# Side-chain swaps in a minibinder for apolipoprotein(a)-like protein 2

The target was human putative apolipoprotein(a)-like protein 2, and the starting design was a helical minibinder of 91 residues. All structures and binding outcomes here were computed, not measured.

Target sequence: GPSVQECYHSNGQSYRGTYFTTVTGRTCQAWSSMTPHQHSRTPEKYPNDGLISNYCRNPDCSAGPWCYTTDPNVRWEYCNLTRCSDDEGTVFVPLTVIPVPSLEDSFIQVA

Starting binder: NELLAILKAKVKRFKKFVKENPKAFAPFKKKINKFLKDMEKEIKKIEKMTDEEEIDKALFEAHYTYRDIKEEFMDAAEAHAKKLLAKKAAQ

A model of the two together, with the target as the first chain:
């Protein structure tokens, strides 16, 4: 049958699909890779955030799924995904109720 | 608006985190204070908007800017913290 474009619910924090293309048509960099962009959002540091391959994810609870790009001149972009049409019934859980993984959680302490 | 509430919570959380890690963030304190003030100003601007499309666009852009700048500060602070720990271990 015809290909159905993937969509995400809410802000895409729970998105675990396999899409890997940005809004400008760039290919996502793998989360485990430091090239072309060095970064701290690695599967080793954040094993529970679905940072698999080069798939679009929202590990920092941003406005939508995103990725670092394979273009050395463009560090990151939102992915070319849209919210699902049934999102009227989707509700974010406020950060004060459920902890959202963040870079602060793995930060090294200096006593 | 949920995206606005999330952005406000992120800014509040980061502000607290910087205060709790003064040695790691000491070299960047002035720049971080400006970043936080600019983000708080943008949040207040968004709170006064009434057009839903304008609000959504502004929130997407604000979340974009927040990640970009916060990630830079977090990377710099971690590098500084590692240098402090290495210096302490060498004494």

The binder sat mainly on helices 1 and 4. Helix 1 lay against target Cys61, Phe92 and Leu95, while helix 4 crossed target Trp66, Tyr68, Trp76 and Tyr78, passed Arg41 and Arg75, and reached Val110. Side chains from helices 1, 2 and 4 gathered around target Phe107. Each trial was built on and compared with the best design so far, called the reference.

## Trial 1: A9M+D68V

Predicted affinity fell sharply with A9M+D68V. Binder Ala9 had rested against target Leu95, and binder Asp68 had grazed target Trp76. The variant could not be placed reliably, so neither swap could be singled out.

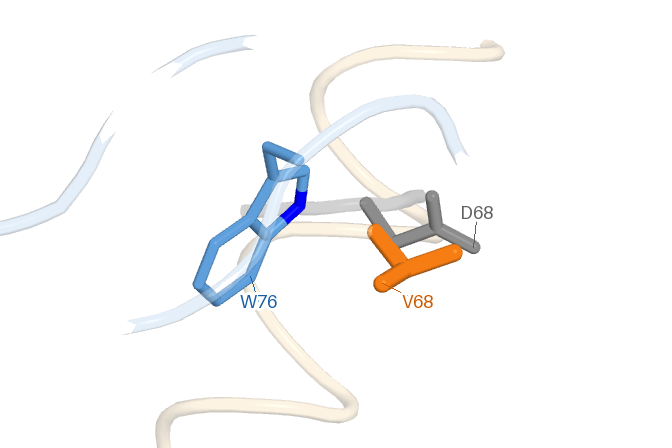
D68V beside target Trp76, with the old side chain gray, the new one orange and the target blue. Here and below, any dashes link polar atoms that lie close in one sampled model; the text goes by what most predictions agree on, which may be fewer bonds.

## Trial 2: L85W

L85W was predicted to be very harmful. Binder Leu85, late in helix 4, had nestled against target Ile108 and Val110. The larger indole may not have fitted there, though no dependable binding mode emerged to confirm this.

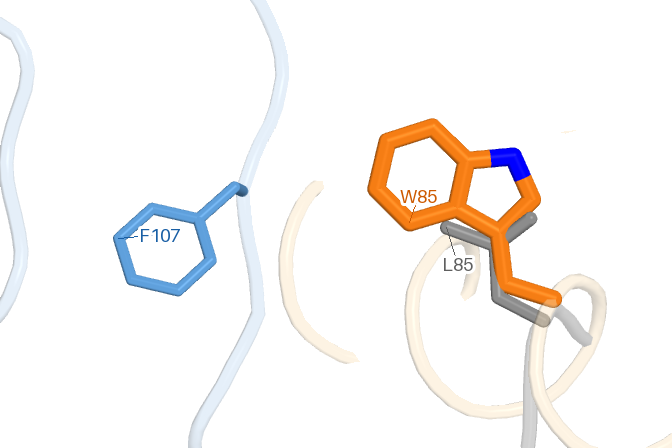
L85W with target Phe107, the old binder laid onto the new pose.

## Trial 3: Y64K

Y64K sent predicted affinity steeply down. Binder Tyr64 had lain against target Trp76 and Tyr78 and hydrogen-bonded to the Trp76 backbone. With lysine the docking became uncertain, plausibly because a flexible, charged chain could not replace a ring on this aromatic surface.

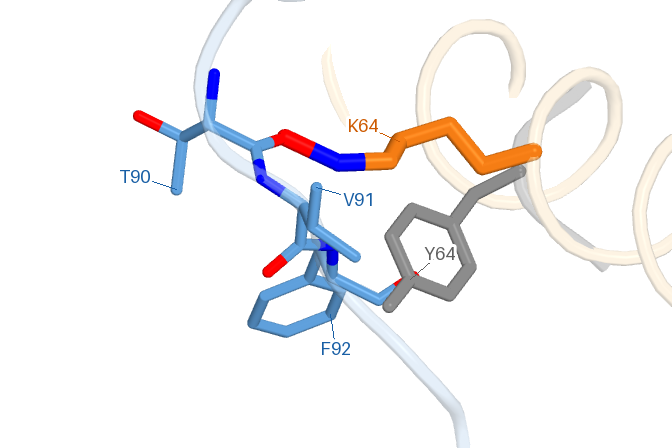
Y64K with target Thr90, Val91 and Phe92, the old binder superposed on the new pose.

## Trial 4: K70D

With K70D, predicted affinity rose greatly, and the variant became the reference. Binder Lys70, in helix 4, had formed a salt bridge with target Glu104, whereas Asp70 only brushed target Arg41. Reversing the charge near that arginine probably outweighed the lost bridge. Contacts also changed elsewhere, including a new hydrogen bond from binder Glu2 to target Ser10.

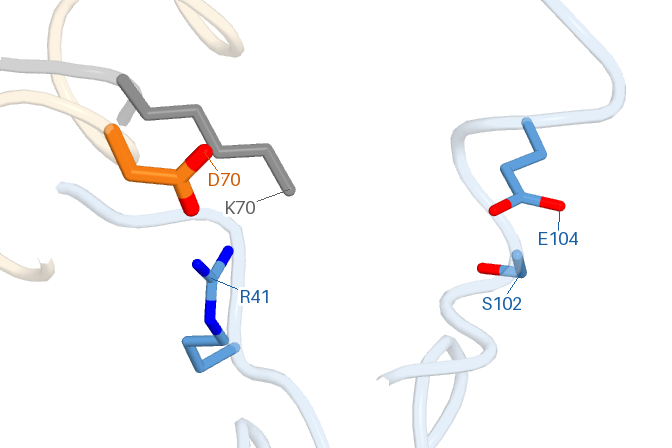
K70D with target Arg41, Ser102 and Glu104.

## Trial 5: E2Q+R67I

The pair E2Q+R67I was predicted to do severe harm. Binder Glu2 had hydrogen-bonded to target Ser10. Binder Arg67 had paired with target Asp60, hydrogen-bonded to Tyr68 and lain across Trp66 and Trp76. Isoleucine could not supply those polar links, but with two swaps and no trustworthy complex, the cause stayed open.

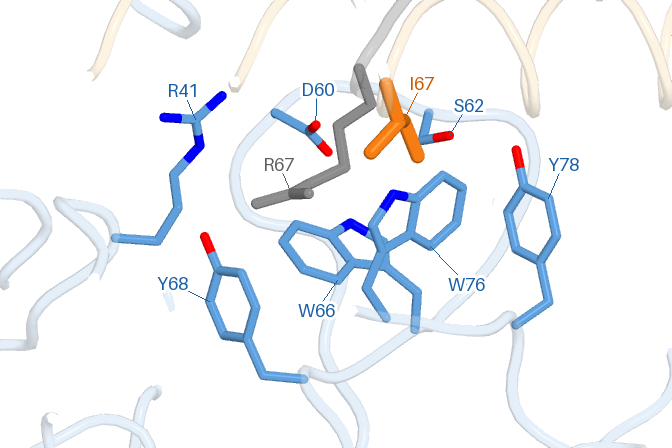
R67I among target Asp60, Trp66, Tyr68 and Trp76.

## Trial 6: H63M+L85R

A large fall in predicted affinity followed H63M+L85R. Binder Met63 kept the histidine's contact with target Ala63 and added Ser62. Binder Arg85 left the leucine's place on target Gln109 and Val110 for a salt bridge with Glu104. Losing that packing may have been costly, although neither swap was tested alone.

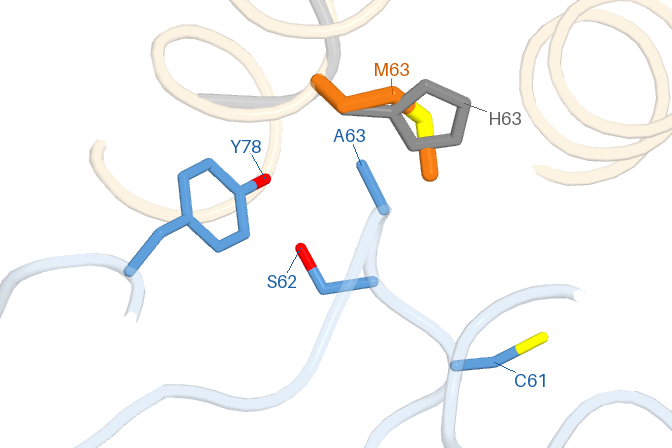
H63M near target Ser62 and Ala63.

## Trial 7: F17H

Predicted affinity fell with F17H. Binder Phe17, in helix 1, had touched target Phe107, while the histidine lay against target Leu103 and Glu104. The smaller, more polar ring was presumably a poorer partner for the target's phenylalanine.

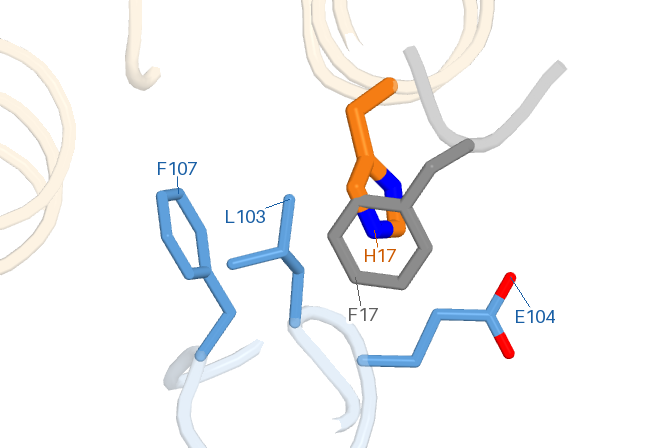
F17H with target Leu103, Glu104 and Phe107.

## Trial 8: E71Q

E71Q was predicted to be strongly harmful. Binder Glu71 had made a salt bridge with target Arg75 and a hydrogen bond with target Tyr68; with glutamine, the binder found no convincing placement. Since the two side chains are similar in size, the negative charge was probably what mattered.

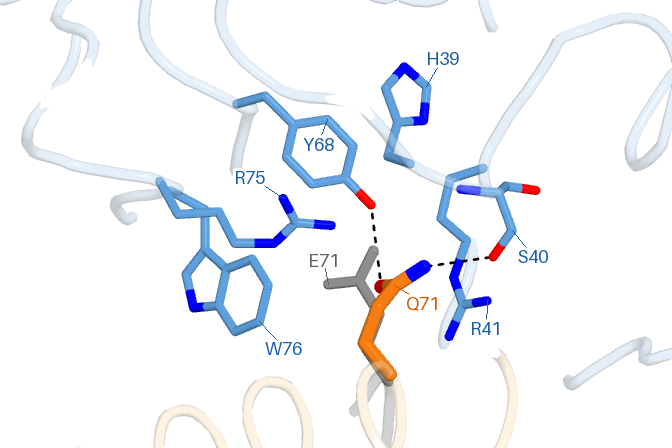
E71Q with target Arg41, Tyr68 and Arg75.

## Trial 9: D70R

D70R lowered predicted affinity drastically, so Asp70 stayed. Where the aspartate had skimmed target Arg41, binder Arg70 brought a like charge close, and the binder shifted. A new salt bridge with target Asp105 apparently could not compensate. Like the comparison with lysine, this suggested that positive charge was unwelcome here.

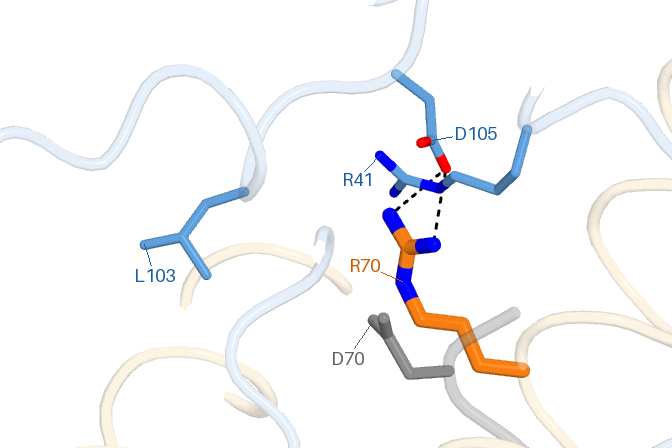
D70R with target Arg41, Leu103 and Asp105.

## Trial 10: K10Y+F60M

For K10Y+F60M, predicted affinity dropped far below the reference. Binder Lys10 had hydrogen-bonded to the backbone of target Cys61, and binder Phe60 had covered target Ala63 and Tyr78. Losing either the amine or the ring could have mattered, but the new complex was too uncertain to tell.

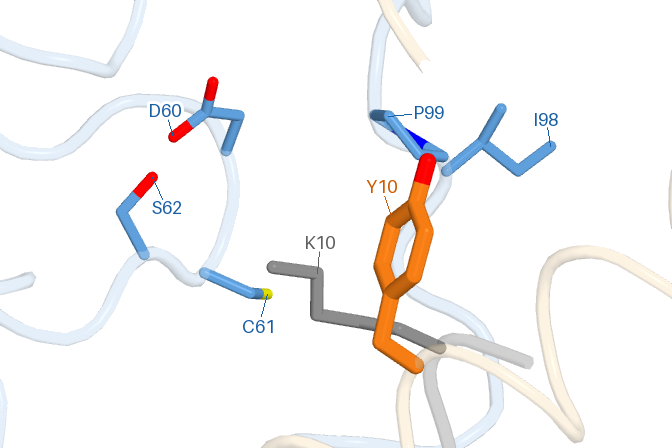
K10Y with target Asp60, Cys61 and Ile98.

## Trial 11: D56E+H63F

D56E+H63F was predicted to be slightly helpful, and both swaps entered the reference. Binder position 56 made no lasting target contact with either side chain. Binder Phe63 extended the histidine's contact with target Ala63 to Ser62, and binder Lys10 regained a hydrogen bond to the target Asp60 backbone. Broader packing may have helped, but the two swaps were not separated.

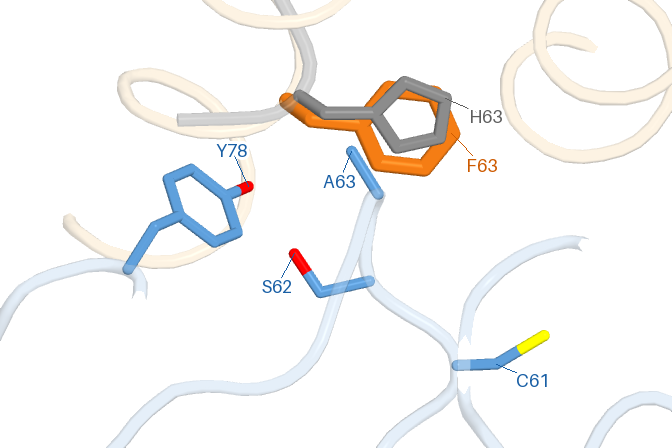
H63F with target Ser62, Ala63 and Tyr78.

## Trial 12: H80N

H80N left predicted affinity essentially unchanged and was not kept. Neither histidine nor asparagine at this helix 4 position engaged the target steadily, which probably explained the tolerance.

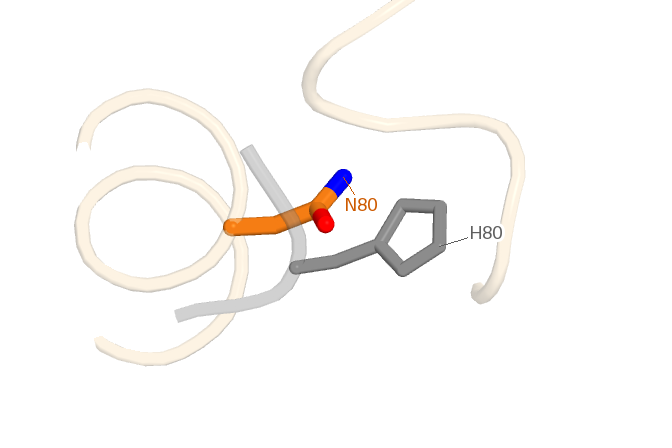
H80N, with no target residue close enough to draw.

## Trial 13: M74Y

M74Y was predicted to be harmless but brought no gain, so the reference stood. Binder Met74 had touched target Pro101 and Leu103; the tyrosine touched Leu103 and Phe107. Meanwhile binder Asn21 lost its contact with target Phe107, and gains and losses may simply have cancelled.

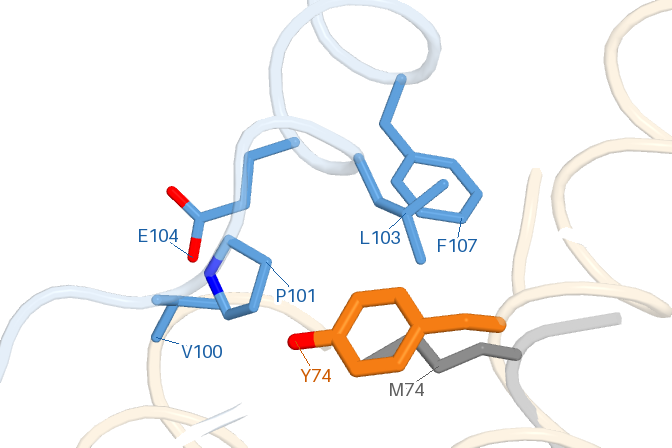
M74Y with target Pro101, Leu103 and Phe107.

## Trial 14: I6Y

With I6Y, predicted affinity fell. Binder Ile6 had rested on target Asn11, whereas the tyrosine reached target Cys61, Phe92, Val93 and Leu95 and hydrogen-bonded to the Val93 backbone. However, binder Glu2 lost target Ser10 and binder Leu84 lost target Val110. Accommodating the ring may have cost more elsewhere than it earned locally.

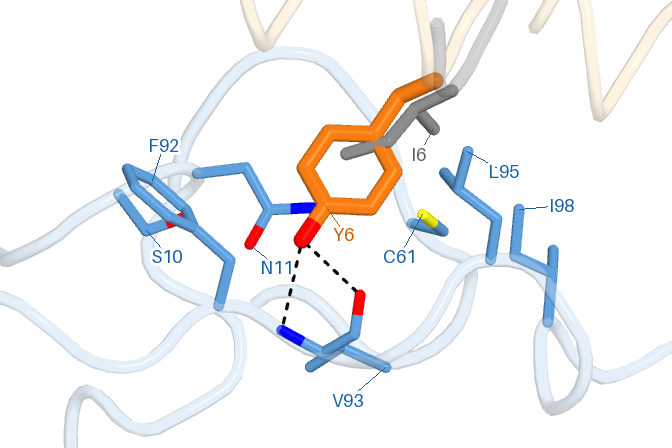
I6Y with target Asn11, Cys61, Phe92, Val93 and Leu95.

## Trial 15: D68L+L85V

The swaps D68L+L85V were predicted to be harmful. In the reference, binder Asp68 hydrogen-bonded to target Trp76, which leucine merely grazed. Binder Val85 kept the contact with target Val110 but exchanged Gln109 for Ile108. The lost hydrogen bond, the shorter side chain at 85, or both could have been responsible.

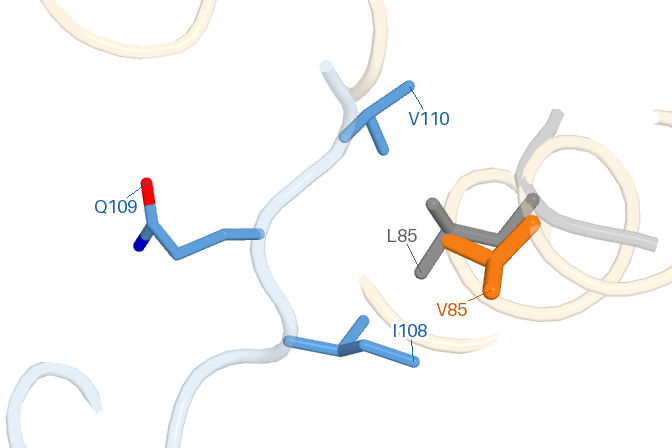
L85V with target Ile108, Gln109 and Val110.

## Trial 16: D68T

Predicted affinity rose with D68T, and the swap was kept. Like the aspartate, binder Thr68 hydrogen-bonded to target Trp76, and binder Tyr64 regained its hydrogen bond to that residue's backbone. A small, neutral hydroxyl side chain perhaps suited the aromatic surface by keeping the polar link without the charge.

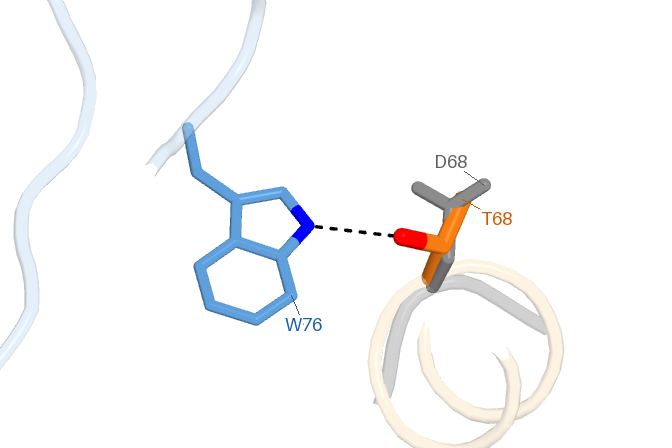
D68T beside target Trp76.

## The final design and what the target favors

The best design carried D56E+H63F+D68T+K70D, and its predicted affinity was far above that of the start, with a confidently modelled interface.

Final binder: NELLAILKAKVKRFKKFVKENPKAFAPFKKKINKFLKDMEKEIKKIEKMTDEEEIEKALFEAFYTYRTIDEEFMDAAEAHAKKLLAKKAAQ

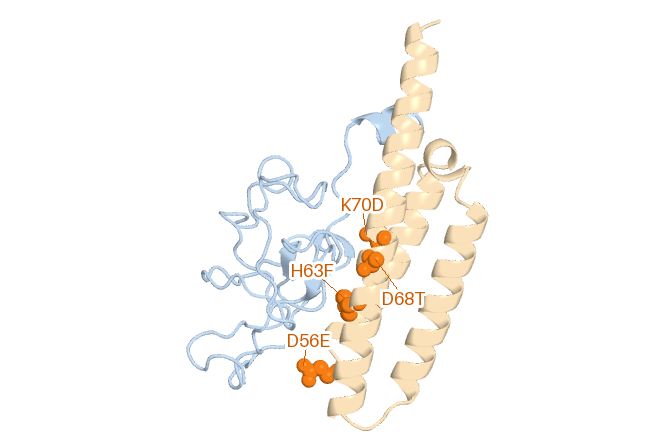
The final complex, with the target pale blue, the binder pale orange and side chains changed from the start as orange spheres.

The predictions favored an interface centered on binder helix 4: aromatic Tyr64 against target Trp76 and Tyr78, a neutral hydrogen-bonding threonine at 68, aspartate at 70 near target Arg41, and charged Glu71 facing target Arg75. They also favored hydrophobic contacts from binder Phe17 to target Phe107 and from binder Leu85 to target Val110. Binder Lys10, Phe60, Phe63 and Arg67 looked worth keeping, though the evidence came only from paired swaps. Positions 74 and 80 each tolerated the alternative tried.

On these predictions, a binder should avoid positive charge at 70, lysine at 64, loss of the charge at 71, a polar ring at 17, and bulky aromatics at 6 or 85.